# Designing a minibinder for a Lactobacillus TRASH domain-containing protein

The target is a TRASH domain-containing protein from Lactobacillus.

Target sequence: MTKKEHRCGFCGEKLENDKPVFGDYFGLLYCSEKCLANRSLNHYYPTLREALEKEKKVPEKVCKVCGKDLTHANGITDHLFIDLNNHIFCSLECLGEWNHQFEADSWEEYYQFVFE

Starting binder sequence: QNRYVNPDFTVEENVIVWRRQIRRLRREIEEARAEVAASDGRARRRWERRLDRSQDMLANAERALAELLQ

The two are predicted to dock like this:
């Protein structure tokens, strides 16, 4: 059993033992789904054209999670989110879902699940 | 900014995390393969996407563990 202080992988705030923690597929813990998604976010572009102008690789034109066609992303109703593994998503929510593995009701529950 | 190492854990703890992750992902892959075989249409496509994700994440986990053990 560890007594170490643990911090959110994105915002750096202390993870409180009596609040939910969120885990990604890379072994980091977060205080919220938003922090998890933001940690995995590499780039945001309003349109596919802007993404193609800035990226060294041509991104996929379809959201990895939901399959939404992003060929005509216009910066109003459709936007492009690219994670650190260079996958494309239609929203931060989808990007977070792809990289989110689990949620625990507390840090202690996570610790027991992983280490005990 | 090493994404594969939780700085709040020791090296031994990170190894445990990745070993557990690999075991869990292998189980998820087996389950997803069975569901792909048992379904068709839209349901099958959904399971295929889940299988693809689990396989990608397993490859990443195996690489991360190998690097920790060097």

All structures and binding outcomes here are computed predictions, and none has been measured in an experiment.

1. Met57Gln/Asn60Gln/Ala61Leu is predicted to be advantageous over the starting binder. In the binder's second helix, Gln57 keeps methionine's contact with target Tyr25, gives up Phe26 and adds a hydrogen bond to Asn99. The longer Gln60 reaches target Phe26 and Asn85, while Leu61 meets Phe26 where alanine had no stable partner. Fuller coverage of this aromatic patch may explain the gain, though no single mutation can take credit. This candidate becomes the reference, the best design so far, on which subsequent mutations are made and judged.

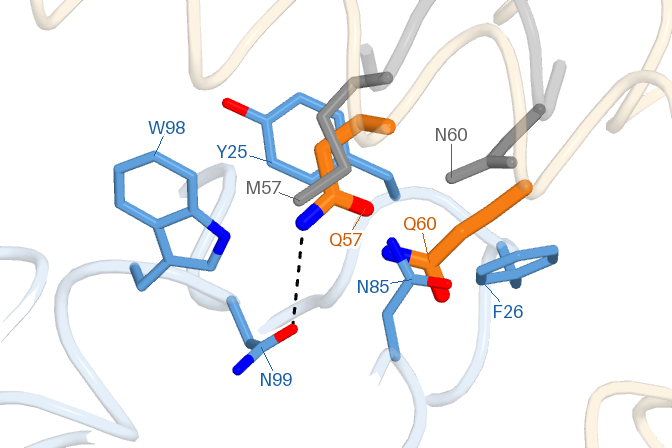
Met57Gln and Asn60Gln with target Tyr25, Phe26, Asn85 and Asn99, showing old side chains in gray, new ones in orange and target residues in blue. Here and below, any dashes link polar atoms that lie close in one sampled model; the text follows the consensus of the predictions, so the two can differ.

2. With Gln21Val/Gln57Tyr/Ala64Asp, predicted affinity falls sharply. No reliable binding pose emerges, so only the old contacts offer clues. Valine cannot make Gln21's side-chain hydrogen bonds to target Gln101 and the Tyr25 backbone, tyrosine adds bulk near target Asn99, and aspartate brings charge to a position touching target Phe26. Any of these could contribute, and the reference stands.

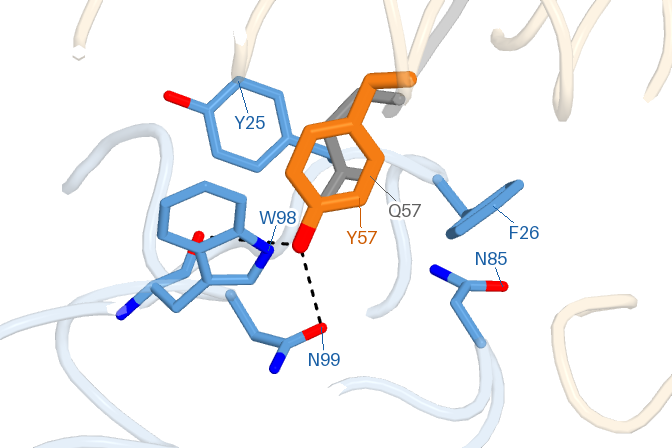
Gln57Tyr with target Tyr25, Phe26, Trp98 and Asn99.

3. Pro7Leu/Trp18Phe is computed to be unfavorable. Binder loop position 7 only grazes the target with either side chain. In the first helix, Phe18 still rests against target Phe26 but lacks the ring NH that lets tryptophan hydrogen-bond to that residue's backbone. The missing bond is a plausible cause, although removing proline could also loosen the loop. Neither mutation is kept.

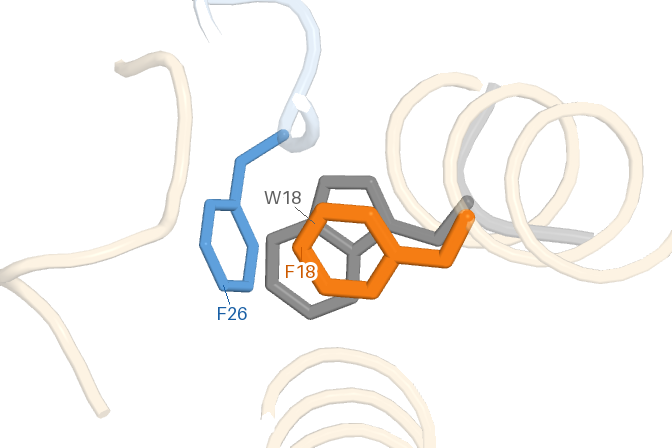
Trp18Phe beside target Phe26.

4. Phe9Leu is expected to enhance affinity. In the binder's N-terminal loop, phenylalanine touches target His6 and Tyr111, whereas leucine lies against Tyr111 and Phe115. A smaller, branched side chain may fit these rings better. Other contacts shift too: binder Arg24 now meets target Gln101 and Phe102, while binder Gln21 loses its bond to Gln101. Leu9 joins the reference.

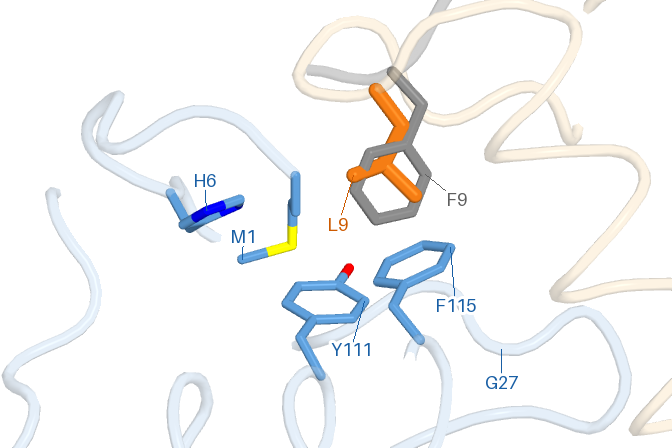
Phe9Leu among target His6, Tyr111 and Phe115.

5. Leu9Gln/Gln60Val/Ala64Ile brings a predicted loss. Polar Gln9 only brushes target Tyr111 and Phe115. Val60 touches target Phe26 and Asn85 but cannot retain glutamine's hydrogen bonds to Tyr25 and Asn85, and Ile64 contacts Phe26 just as alanine does. Looser loop packing and lost polar bonds are both reasonable suspects. The reference is unchanged.

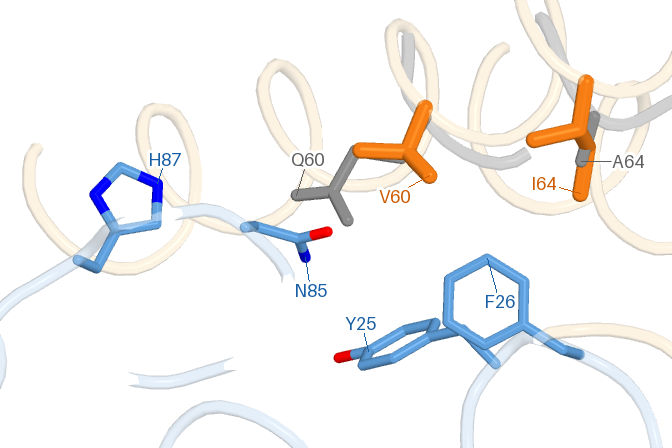
Gln60Val and Ala64Ile with target Tyr25, Phe26, Asn85 and His87.

6. Asn6Ile/Leu9Gln/Glu13Pro is predicted to be severely damaging. The binder cannot be placed on the target with confidence, and the candidate is dropped. In the reference, Asn6 hydrogen-bonds to target Tyr111, and Leu9 and Glu13 both touch target Phe115. The mutations remove that bonding group, make a hydrophobic contact polar and put proline into the first helix, effects that cannot be separated here.

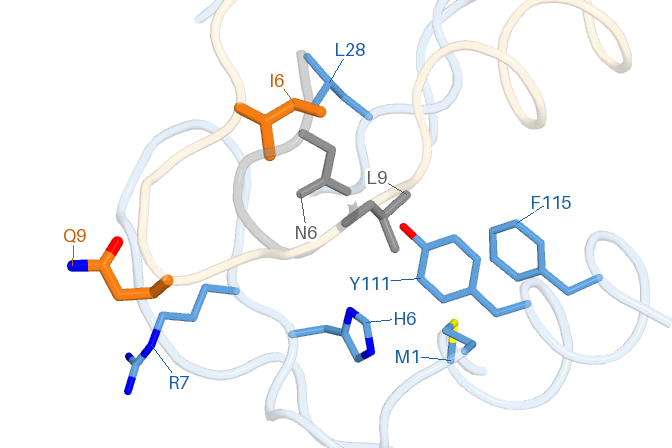
Leu9Gln and Asn6Ile overlaid on the reference pose, with target His6, Leu28, Tyr111 and Phe115.

7. Val11Glu leaves predicted affinity about the same. Neither side chain at this first-helix position makes lasting contact with the target, which probably explains why a charge is tolerated. Binder Leu9 loses touch with target Phe115 at no evident cost. The reference keeps valine.

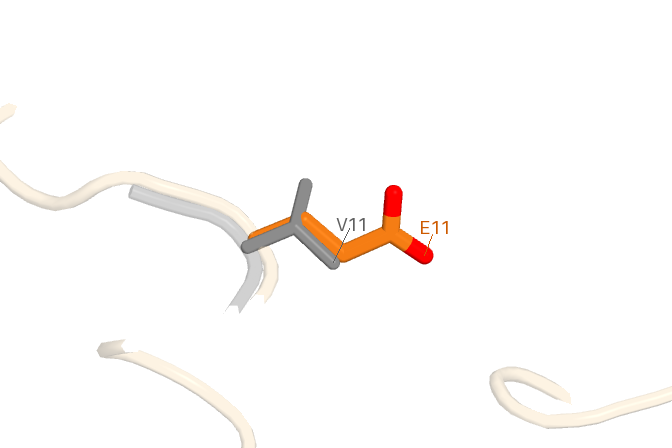
Val11Glu, with no target residue near enough to be shown.

8. Leu25Trp is expected to reduce affinity. Leucine, in the binder's first helix, hardly reaches target Gln101, while tryptophan presses against both Gln101 and target Tyr25. However, binder Glu28 loses its hydrogen bond to Gln101. A bulky ring may be a poor partner for this partly polar site despite the added contact, and it is not retained.

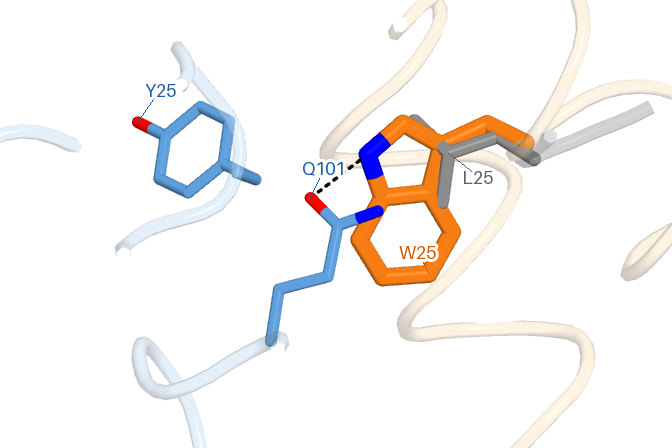
Leu25Trp beside target Tyr25 and Gln101.

9. With Leu25Glu/Ala64Ser, predicted affinity rises. Binder Glu25 lies against target Tyr25 and hydrogen-bonds to Gln101, while the small Ser64 preserves contact with target Phe26. Binder Glu13 and Arg20 also gain bonds to the target backbone at Thr2 and Val114, respectively. Glutamate seems well matched to a ring beside an amide, though its effect is not isolated from serine's. Both mutations enter the reference.

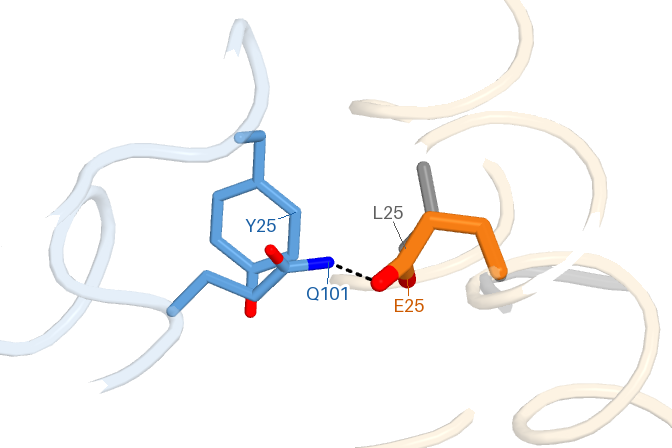
Leu25Glu beside target Tyr25 and Gln101.

10. Trp18Val produces a large predicted loss. Tryptophan both covers target Phe26 and hydrogen-bonds to its backbone, whereas the short valine has no consistent target contact. Binder Glu13, Gln21 and Arg24 lose hydrogen bonds as well, suggesting that Trp18 helps seat the whole first helix. Tryptophan stays.

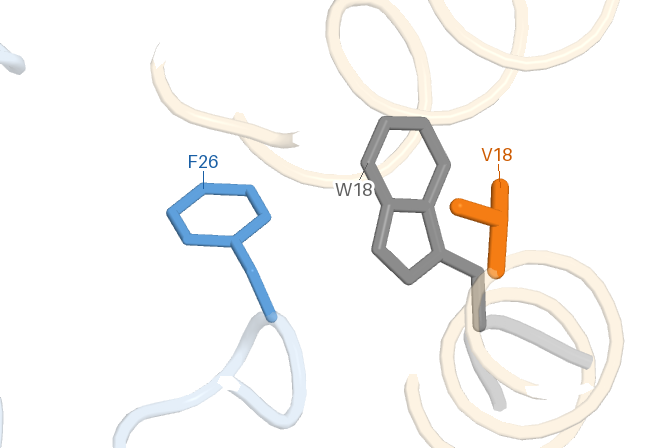
Trp18Val beside target Phe26.

11. Tyr4Trp/Val5Phe/Arg24Lys is predicted to be damaging. In the binder loop, Trp4 still touches target Phe26 and Leu84 but hydrogen-bonds to Asp24 instead of Asn85, and Phe5 finds no stable partner. Binder Lys24 remains against target Gln101 without arginine's hydrogen bond. These altered polar contacts may account for the result, and the candidate is set aside.

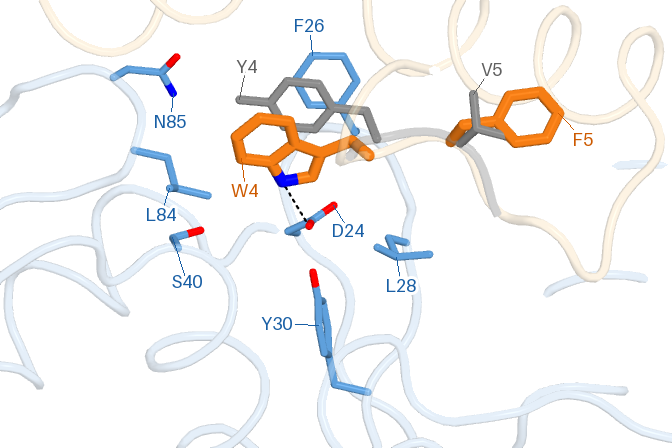
Tyr4Trp and Val5Phe with target Asp24, Phe26, Leu28, Leu84 and Asn85.

12. For Glu25Tyr/Gln60Trp, predicted affinity falls. The binder's new tyrosine touches target Tyr25 and Gln101 but lacks glutamate's hydrogen bond, while Trp60 spreads across target Tyr25, Phe26, Leu84 and Asn85. Hydrogen bonds from binder Glu13, Arg20 and Gln21 are lost, so the larger rings may disturb how the first helix sits. The reference holds.

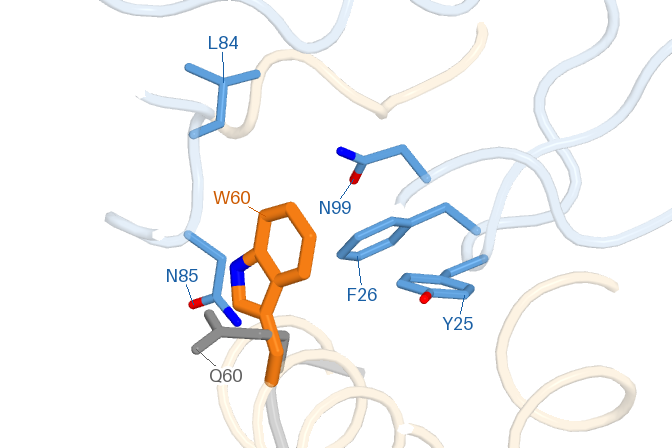
Gln60Trp with target Tyr25, Phe26, Leu84 and Asn85.

13. Glu13Phe/Arg49Tyr is computed to be unfavorable. Phe13 contacts target Met1, Thr2 and Phe115 but forfeits the bond to the Thr2 backbone. In the second helix, Tyr49 settles against target Val65 and Trp98, where arginine only skims Val65. Binder Asn6, Arg20 and Arg24 lose hydrogen bonds while others form in the loop, so the contacts give no clear explanation. Neither mutation carries forward.

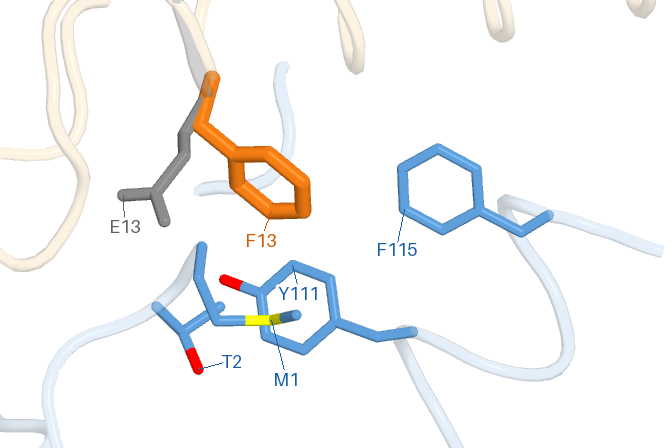
Glu13Phe with target Met1, Thr2, Tyr111 and Phe115.

14. Arg20Pro/Glu25Gln is predicted to be tolerated, with no clear change. Binder Gln25 keeps the hydrogen bond to target Gln101, suggesting that a negative charge is not essential there. Pro20 abandons arginine's packing and backbone bonds with target Phe113 and Val114. Proline also tends to disrupt helices, and the contacts do not explain the lack of a net cost. The reference stays as it is.

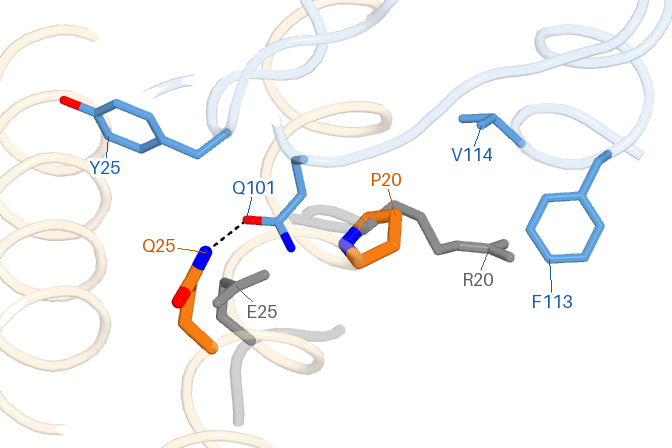
Glu25Gln and Arg20Pro with target Tyr25, Gln101, Phe113 and Val114.

15. Tyr4Phe/Glu25Leu/Asp52Glu is expected to reduce affinity greatly. Phe4 and Leu25 retain hydrophobic contacts but cannot hydrogen-bond to target Asn85 and Gln101, respectively. In the second helix, Glu52 preserves the salt bridge with target Lys64 and adds contact with Trp98. The deleted polar groups seem the likelier cause, although no mutation is isolated. All three are discarded.

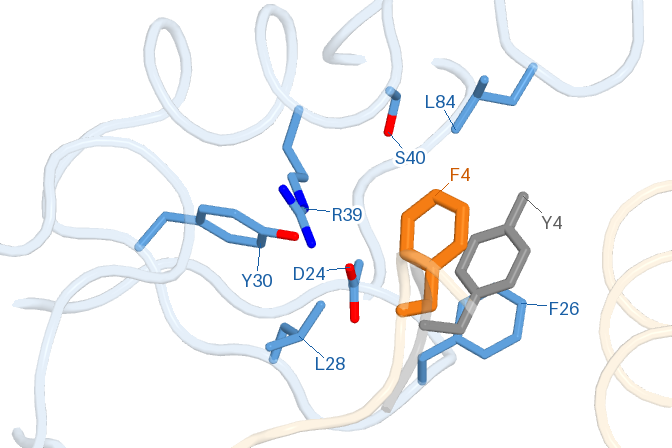
Tyr4Phe with target Asp24, Phe26, Ser40 and Leu84.

16. Glu25Tyr on its own gives a predicted loss. The new ring touches target Tyr25 and Gln101 and this time hydrogen-bonds to Gln101, but binder Gln21 and Arg24 both lose their bonds to that residue. Tyrosine may therefore disrupt a polar network that glutamate fits into. The reference keeps Glu25.

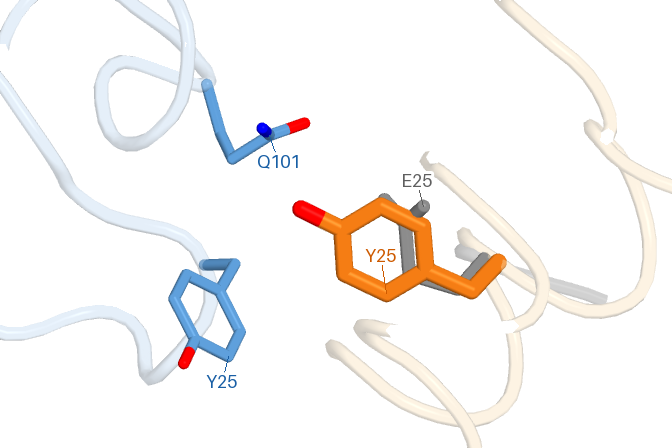
Glu25Tyr beside target Tyr25 and Gln101.

The best design overall is candidate 9, which carries Phe9Leu/Leu25Glu/Met57Gln/Asn60Gln/Ala61Leu/Ala64Ser. It shows a large predicted gain over the starting binder, and its interface is modelled with confidence.

Final binder sequence: QNRYVNPDLTVEENVIVWRRQIRRERREIEEARAEVAASDGRARRRWERRLDRSQDQLAQLERSLAELLQ

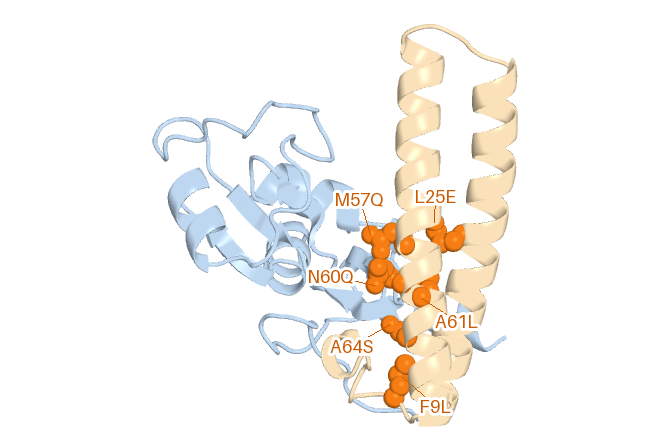
The whole final complex, with the target in pale blue, the binder in pale orange and side chains that differ from the start as orange spheres.

The predictions favor a binder that surrounds target Tyr25 and Phe26 while hydrogen-bonding to the polar groups nearby. Binder Trp18 is the clearest anchor, supplying both a large ring and a bond to the target backbone. Tyr4, Gln60, Leu61 and a small residue at binder position 64 complete the cover of target Phe26, with the Tyr4 hydroxyl reaching target Asn85. Binder Arg53 and Gln57 lie against target Tyr25, and binder Asp52 pairs with target Lys64.

Around target Gln101, the favored arrangement is polar: binder Gln21 and Arg24, with glutamate or perhaps glutamine at position 25. Near the target's C terminus, leucine is preferred to phenylalanine at binder position 9, and binder Ile16 and Val17 provide hydrophobic contact with target Phe115.

The predictions argue against shrinking Trp18 or putting a large aromatic residue at binder position 25. With less certainty, because the mutations come in groups, they also discourage glutamine at binder position 9 and nonpolar replacements at positions 6, 13 and 21, as well as removing the Tyr4 hydroxyl. On this target, extra bulk that displaces existing hydrogen bonds tends to lower predicted affinity.